User: A tyrosine sits on a helix at the binding site, beside a strip of leucine and isoleucine side chains. The target is the retrovirus-related Pol polyprotein from transposon TNT 1-94 of Dendrobium, or possibly one domain of it.

Target sequence: MKDKSMQQYLANIKLLVDSIASTGSNIDTEDVIIYILNGLPTSYNSFKTAIRTSLTPIDLDVLHALLCSEEINLQNEQQKESGIPTDTVALQAN

Starting minibinder: KKKKRKDKKKKIKEMKRRLRKIRKVKEQFEEQYQEIREAGAEGVDDEEAEIEGKQMGGLLALLEKALKILERKIERIEREMEKAEEA

Predicted structure:
Amino acid sequence: MKDKSMQQYLANIKLLVDSIASTGSNIDTEDVIIYILNGLPTSYNSFKTAIRTSLTPIDLDVLHALLCSEEINLQNEQQKESGIPTDTVALQAN
Amino acid sequence: KKKKRKDKKKKIKEMKRRLRKIRKVKEQFEEQYQEIREAGAEGVDDEEAEIEGKQMGGLLALLEKALKILERKIERIEREMEKAEEA
């Protein structure tokens, strides 16, 4: 099924950015990306970190595609998720 | 001389047109900001409300930045127009 919550959020952001542009003004794409990331739920925290540490800046179209892909990944991982830290690898089992 | 004065008057008129457009968009953003803040005060107890609340925060941050951008643009144009009228 379509995820209207994510697509609607991104569409609202695009409408605001387009309205700014209509005045002859402009907003930095990096700022828009930050605002998009800040509106994501905590389940996206790893995705946010990956975007913030990216070696190359991405544009909004690429981010949109990555978010849609990540949403599908999170749905699959939610069934198999074990986000336990691996500290215990250094400890011996009895 | 006459042509120069006509060009100056046309330039000022265009600046006023730009200001009206920017001010209208700024007012629309202010209204959206208030609407989102008021909506965010309700229904934050479930998971869907949490997601919507985070998305509203992102929209509010964008609106705050946009308002600052438009205000700076208005101030710059007003200064340019004042200088053009004095010249």

How do they meet?

Reply: That tyrosine is target Tyr9. The binder's second helix runs past it and along target Ile13, Leu16, Ile20 and Tyr35, while its first helix covers the stretch from target Leu16 to Thr23. Every structure and binding outcome here comes from computation, with no experiment behind it.

User: Step one makes the binder mutations Gln55Arg, Leu59Asn, Leu62Met and Leu70Phe. What happens?

Reply: Gln55 hydrogen-bonds to target Ser5 and lies against Tyr9. Leu59 touches target Tyr9 and Asn12, Leu62 sits among Ile13, Leu16 and Tyr35, and Leu70 meets Thr23. Predicted binding is reduced, so the starting design remains the current lead. Met62 and Phe70 find extra partners, but Arg55 loses the hydrogen bond and polar Asn59 only grazes the target, which may outweigh those gains.

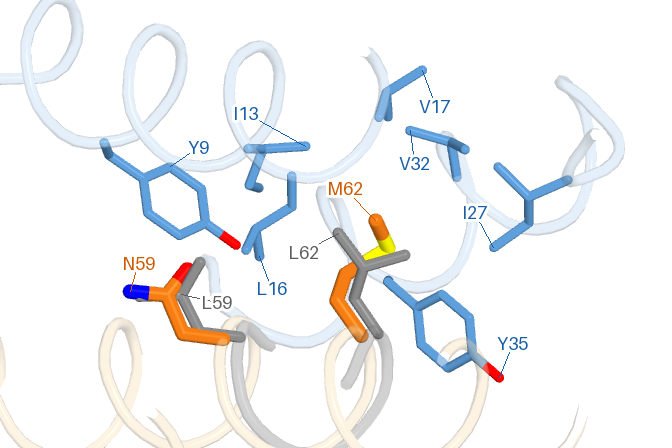
Leu62Met and Leu59Asn, with old side chains gray and new ones orange, beside target Tyr9, Ile13, Leu16 and Tyr35 in blue. Here and below, any dashes link polar atoms that lie close in one sampled model; the text counts only contacts that most of the models share.

User: What about Val25Phe, Lys54Val, Gln55Glu and Leu70Phe?

Reply: Val25 and Leu70 share target Thr23, Lys54 lies along target Gly39, Leu40 and Pro41, and Gln55 meets Ser5 and Tyr9. This variant is a poorer predicted binder. The phenylalanines reach target Ser19 and Ile20, but Val54 and Glu55 make only faint contact, probably loosening the hold near the target's Pro41 loop.

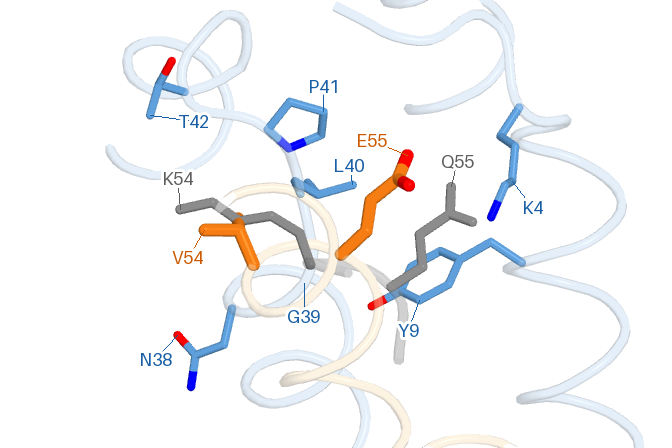
Gln55Glu and Lys54Val near target Tyr9, Gly39, Leu40 and Pro41.

User: And Lys21Leu, Lys54Ser and Gln55Phe?

Reply: Lys21 hydrogen-bonds to the backbone of target Ser22, Lys54 follows the Pro41 loop, and Gln55 touches Ser5 and Tyr9. Predicted binding is improved, and this becomes the current lead. Phe55 nestles among target Ser5, Met6, Tyr9, Gly39, Leu40 and Pro41, with a hydrogen bond between its backbone and that of Gly39. Leu21 and Ser54 hardly engage, and binder Lys65 loses its salt bridge to target Asp31. A ring filling a largely nonpolar pocket is the likeliest explanation, although the three mutations are not separated.

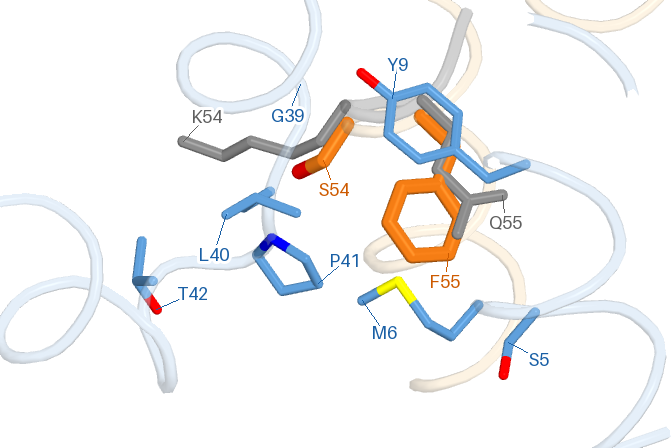
Gln55Phe and Lys54Ser with target Ser5, Met6, Tyr9 and Pro41.

User: How do Phe55Arg, Leu59Phe and Met81Ile fare?

Reply: Phe55 occupies that pocket, Leu59 rests on target Tyr9, Asn12 and Ile13, and Met81 has no lasting contact. The result is inferior by the score and is dropped. Arg55 hydrogen-bonds to target Ser5 but gives up Leu40 and Pro41, Phe59 shifts from Tyr9 toward Leu16, and Ile81 stays uninvolved. A new hydrogen bond may be poor compensation for lost nonpolar packing.

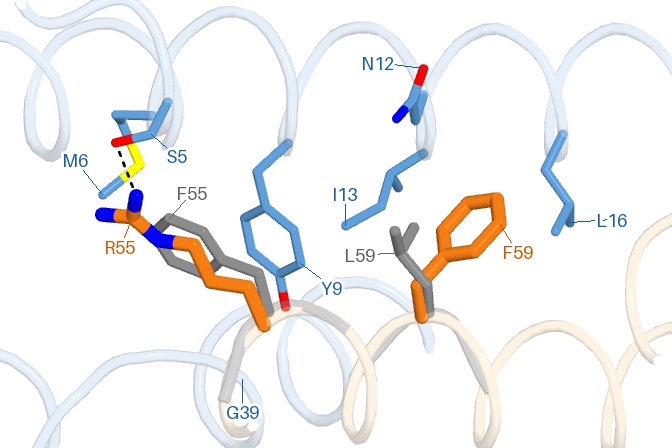
Phe55Arg and Leu59Phe with target Ser5, Tyr9, Asn12 and Leu16.

User: What does Lys68Arg do alone?

Reply: Lys68, on the second helix, has no regular partner on the target. Predicted binding is essentially unchanged, so lysine stays. Arg68 just brushes target Tyr35, and binder Lys73 loses its hydrogen bond to the backbone of target Gly24, suggesting that both contacts are peripheral.

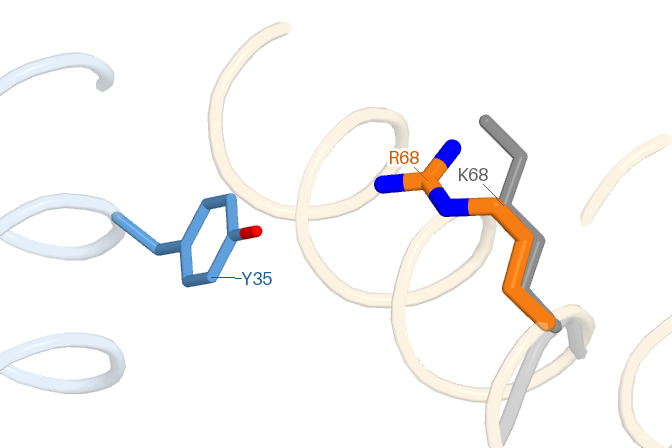
Lys68Arg beside target Tyr35.

User: And Ile22Asn, on the first helix?

Reply: Ile22 leans on target Thr23. The variant is about level by the score and is not kept. Asn22 scarcely reaches Thr23 and the Lys73 hydrogen bond disappears, while binder Leu70 picks up target Ile20. This edge seems to tolerate a polar side chain.

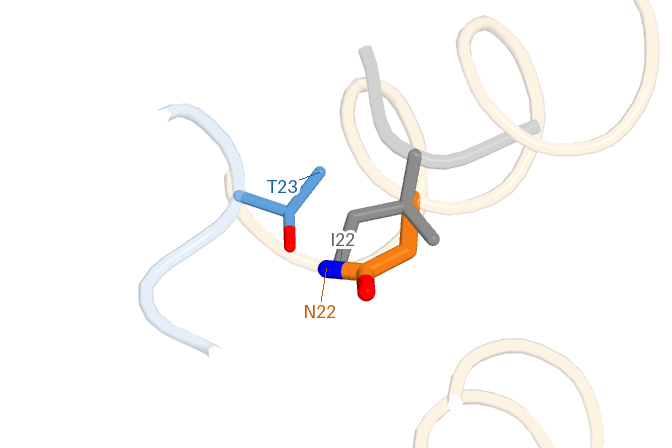
Ile22Asn beside target Thr23.

User: What comes of Phe55Trp, Lys65Arg and Ala66Pro?

Reply: Phe55 fills the target's Tyr9 pocket, Lys65 lies on target Tyr35, and Ala66 meets Ile20. Predicted binding is sharply reduced, and the current lead stands. No reliable bound arrangement emerges, so new contacts cannot be read. Proline lacks the backbone hydrogen a helix needs, making Pro66 a suspect and leaving tryptophan's own effect unknown.

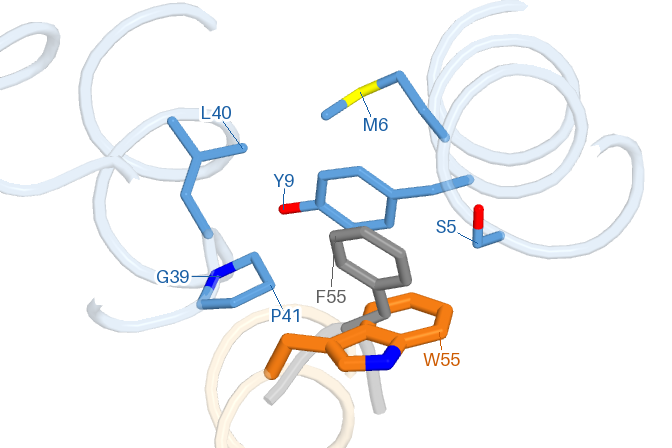
Phe55Trp laid onto the earlier design's pose, with target Met6, Tyr9 and Pro41.

User: How about Glu48Met, Leu59Phe and Leu70Asn?

Reply: Glu48 makes no consistent contact, Leu59 covers target Tyr9, Asn12 and Ile13, and Leu70 touches Thr23. This is a far poorer predicted binder and is set aside. Its placement on the target is uncertain. Enlarging one leucine and making another polar could disturb widely spaced parts of the binding face.

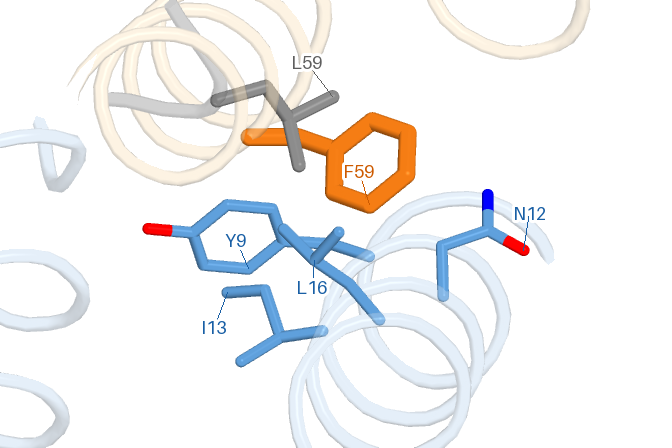
Leu59Phe with target Tyr9, Asn12, Ile13 and Leu16.

User: The next step combines Leu21Ala, Phe55Ser and Leu70Tyr. How does it compare?

Reply: Leu21 skims target Ser22 and Thr23, Phe55 spans Tyr9 to Pro41, and Leu70 rests on Thr23. By the score it is far inferior, and nothing carries forward. There is no trustworthy pose to inspect, but little serine would presumably leave the pocket empty, and Tyr70 may contribute.

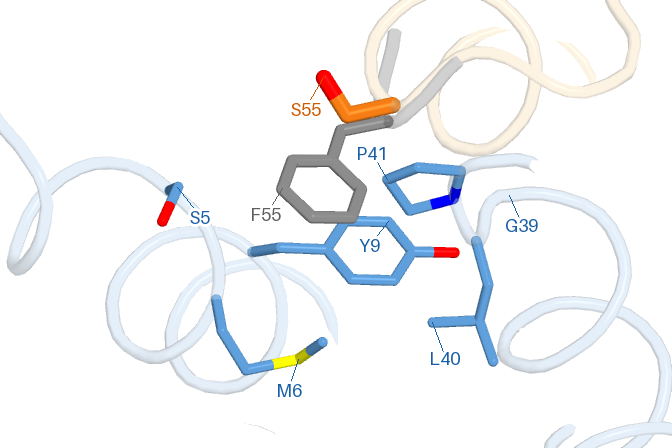
Phe55Ser overlaid on the earlier design's pose, with target Met6, Tyr9 and Pro41.

User: And Ser54Glu, Phe55Ile, Leu62Val and Leu70His?

Reply: Ser54 grazes the target's Pro41 loop beside the pocketed Phe55. Leu62 touches target Ile13, Leu16 and Tyr35, and Leu70 meets Thr23. Predicted binding is greatly reduced, leaving the current lead in place. The complex has no dependable geometry. Isoleucine and valine are smaller than the residues they replace and branch near the backbone, so they may fit these sites poorly.

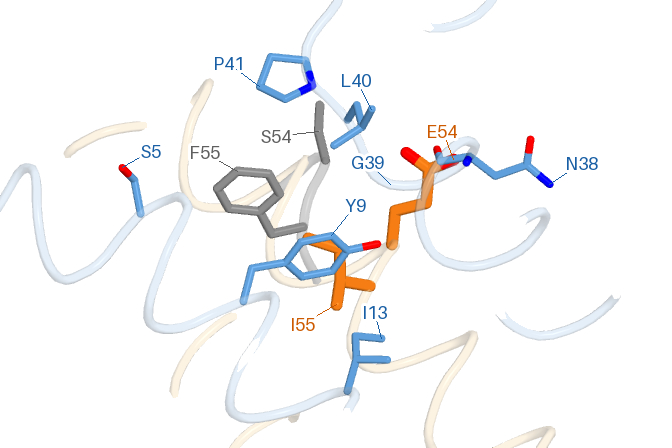
Phe55Ile and Ser54Glu placed on the earlier design's pose, near target Tyr9, Gly39 and Pro41.

User: What does Gly40Arg do?

Reply: Binder Gly40 lies in the first helix, without a stable target contact. The variant is a better predicted binder and becomes the current lead. Arg40 has no stable contact either. Binder Ser54 settles against target Pro41, while Phe55 stops packing against target Gly39, and these shifts do not explain the gain. Arginine favors helices more than glycine does, so it may steady the binder.

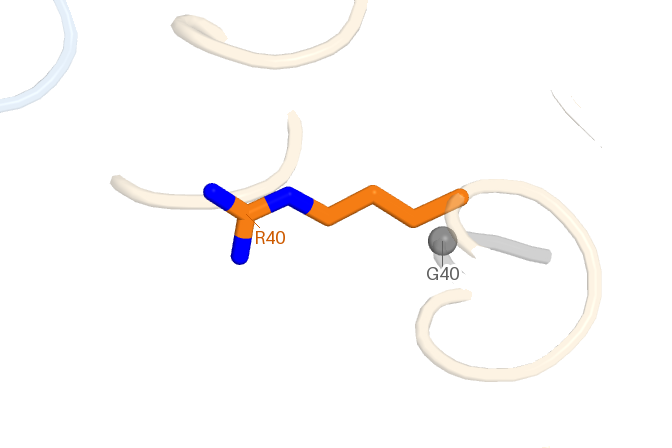
Gly40Arg, with no target residue near enough to be drawn.

User: What about Lys1Ser, Arg5Pro, Ile51Gln and Lys65His?

Reply: Binder Lys1 and Arg5 are outside the interface, Ile51 touches target Pro41, and Lys65 lies on target Tyr35. This design is superior by the score, so all four mutations enter the current lead. His65 hydrogen-bonds to target Tyr35 and fits against it, Ile27 and Asp31. Gln51 keeps the Pro41 contact, while Ser1 and Pro5 remain unengaged. A compact polar ring plausibly suits the mixed surface around Tyr35, though histidine is not tested alone.

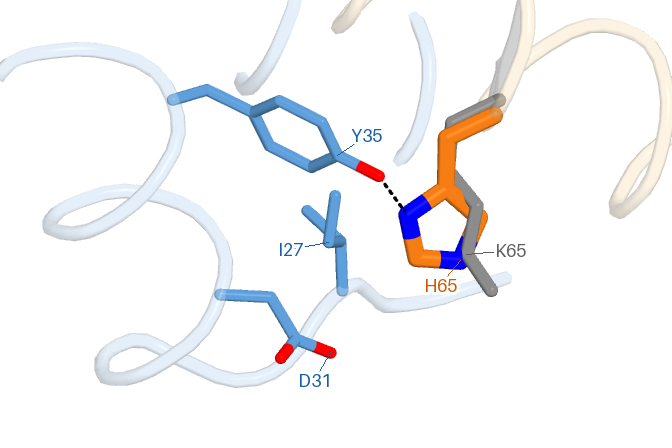
Lys65His with target Ile27, Asp31 and Tyr35.

User: How do Ile22Thr, Ala61Ile and Leu63Pro turn out?

Reply: The original residues touch target Thr23, Tyr35 and Leu16, respectively. The variant is a much poorer predicted binder and is discarded. It cannot be placed with confidence. Pro63 probably distorts the main binding helix, unlike Pro5 near the binder's tip, and Ile61 might crowd target Tyr35.

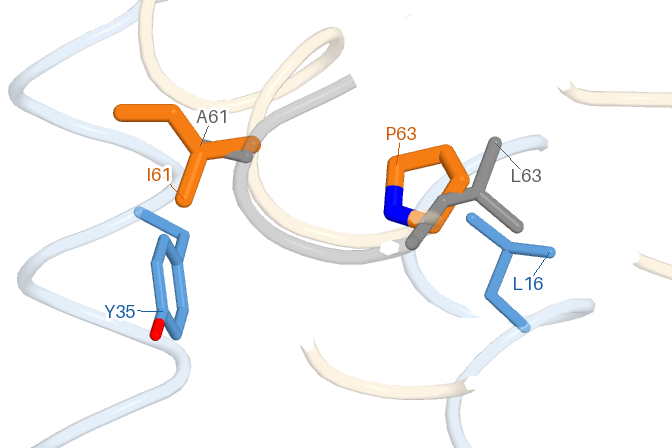
Ala61Ile and Leu63Pro laid onto the earlier design's pose, with target Leu16 and Tyr35.

User: And Gln32Trp, Leu59Val, Leu62Trp and Leu63Val?

Reply: Gln32 lightly touches target Leu16, and Leu63 sits against it. Leu59 and Leu62 together cover target Tyr9, Asn12, Ile13, Leu16 and Tyr35. Predicted binding is heavily reduced, so the current lead holds. Both tryptophans make broad contact, but Val59 keeps only target Ile13 and Val63 disengages. Binder Phe55 also loses target Ser5, and His65 loses Ile27. The large rings may shift the helices out of a fit that the leucines support.

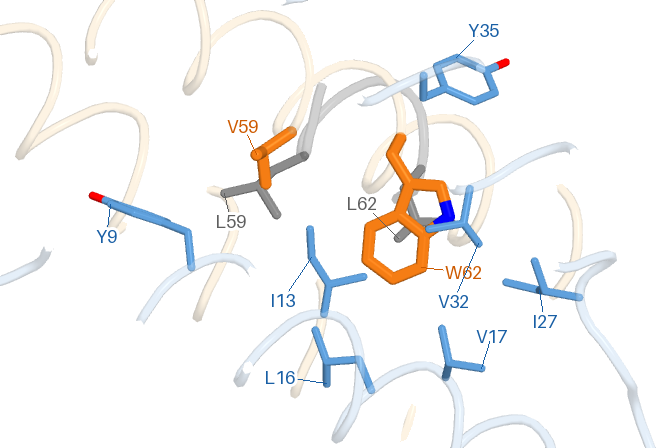
Leu62Trp and Leu59Val among target Tyr9, Ile13, Leu16, Val17 and Tyr35.

User: What happens with Phe55Tyr alone?

Reply: Phe55 now touches target Ser5, Met6, Tyr9 and Pro41, with its backbone bonded to Gly39. Predicted binding is about the same, and phenylalanine is retained. Tyr55 keeps that bond and most of the packing, exchanging target Ser5 for Leu40. The shared ring appears to matter more than the hydroxyl.

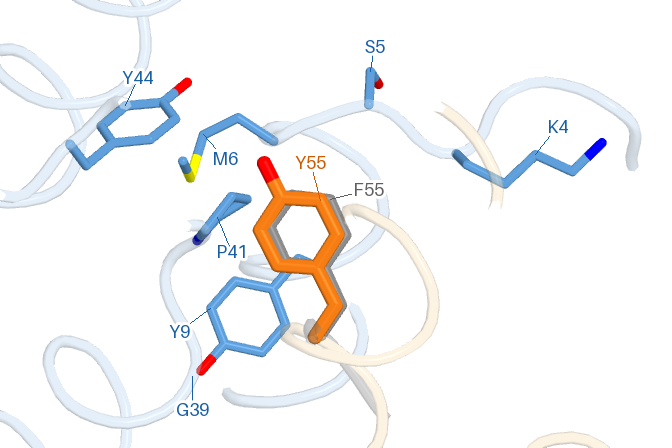
Phe55Tyr with target Met6, Tyr9, Gly39 and Pro41.

User: How about Arg18Ser, Phe55Ile and Leu62Ile?

Reply: Arg18 has no persistent contact, Phe55 sits in the target's Tyr9 pocket, and Leu62 meets target Ile13, Leu16 and Tyr35. The design is markedly inferior by the score and is not adopted. Ile55 keeps target Tyr9 and the Gly39 bond and reaches Met1, but loses Ser5, Met6 and Pro41. Ile62 loses target Ile13, and Ser18 stays out of contact. Binder Ser54 gains hydrogen bonds to the target backbone, which apparently cannot make up for the thinner packing.

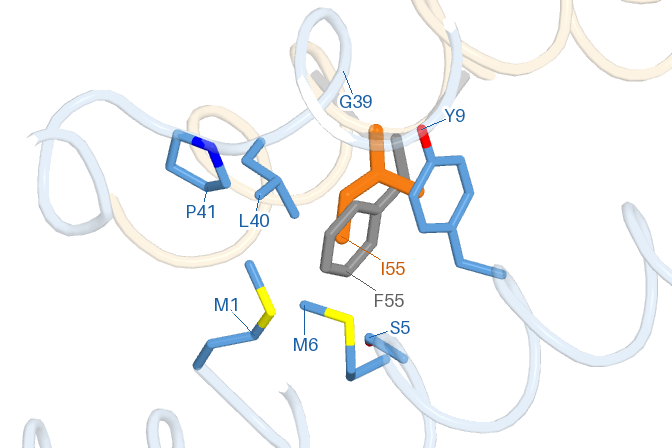
Phe55Ile with target Met1, Met6, Tyr9 and Pro41.

User: Which design is best overall?

Reply: It is the current lead, carrying Lys1Ser, Arg5Pro, Lys21Leu, Gly40Arg, Ile51Gln, Lys54Ser, Gln55Phe and Lys65His. It is a far better predicted binder than the start, with a confidently modelled interface.

Final sequence: SKKKPKDKKKKIKEMKRRLRLIRKVKEQFEEQYQEIREARAEGVDDEEAEQEGSFMGGLLALLEHALKILERKIERIEREMEKAEEA

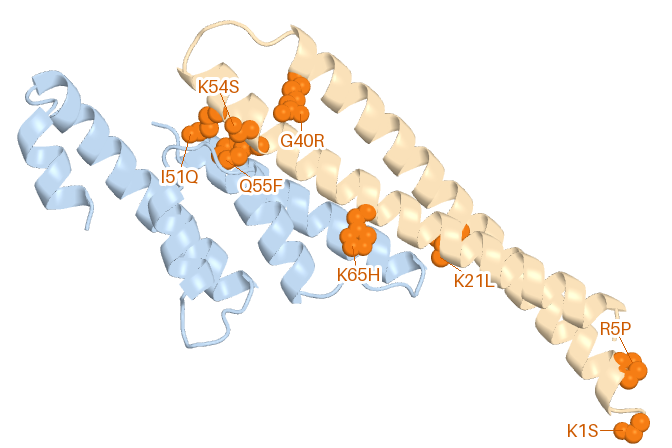
The whole final complex, with the target pale blue, the binder pale orange and side chains that differ from the start as orange spheres.

User: So what does this target want from a binder?

Reply: The predictions favor a helix with phenylalanine or tyrosine at binder position 55, between target Met6, Tyr9 and Pro41. They favor leucines at 59, 62 and 63 along the target's Ile13 and Leu16 strip, and histidine at 65 against target Tyr35. Small binder residues Ala61 and Ala66, together with Val25, Phe29 and Leu70, complete the nonpolar face. Away from it, arginine is preferred to glycine at binder position 40.

Most of these preferences are inferred from grouped mutations, and so are the cautions. The predictions argue against charged, small or beta-branched side chains at binder position 55, against replacing the interface leucines, and against proline within the binding helix.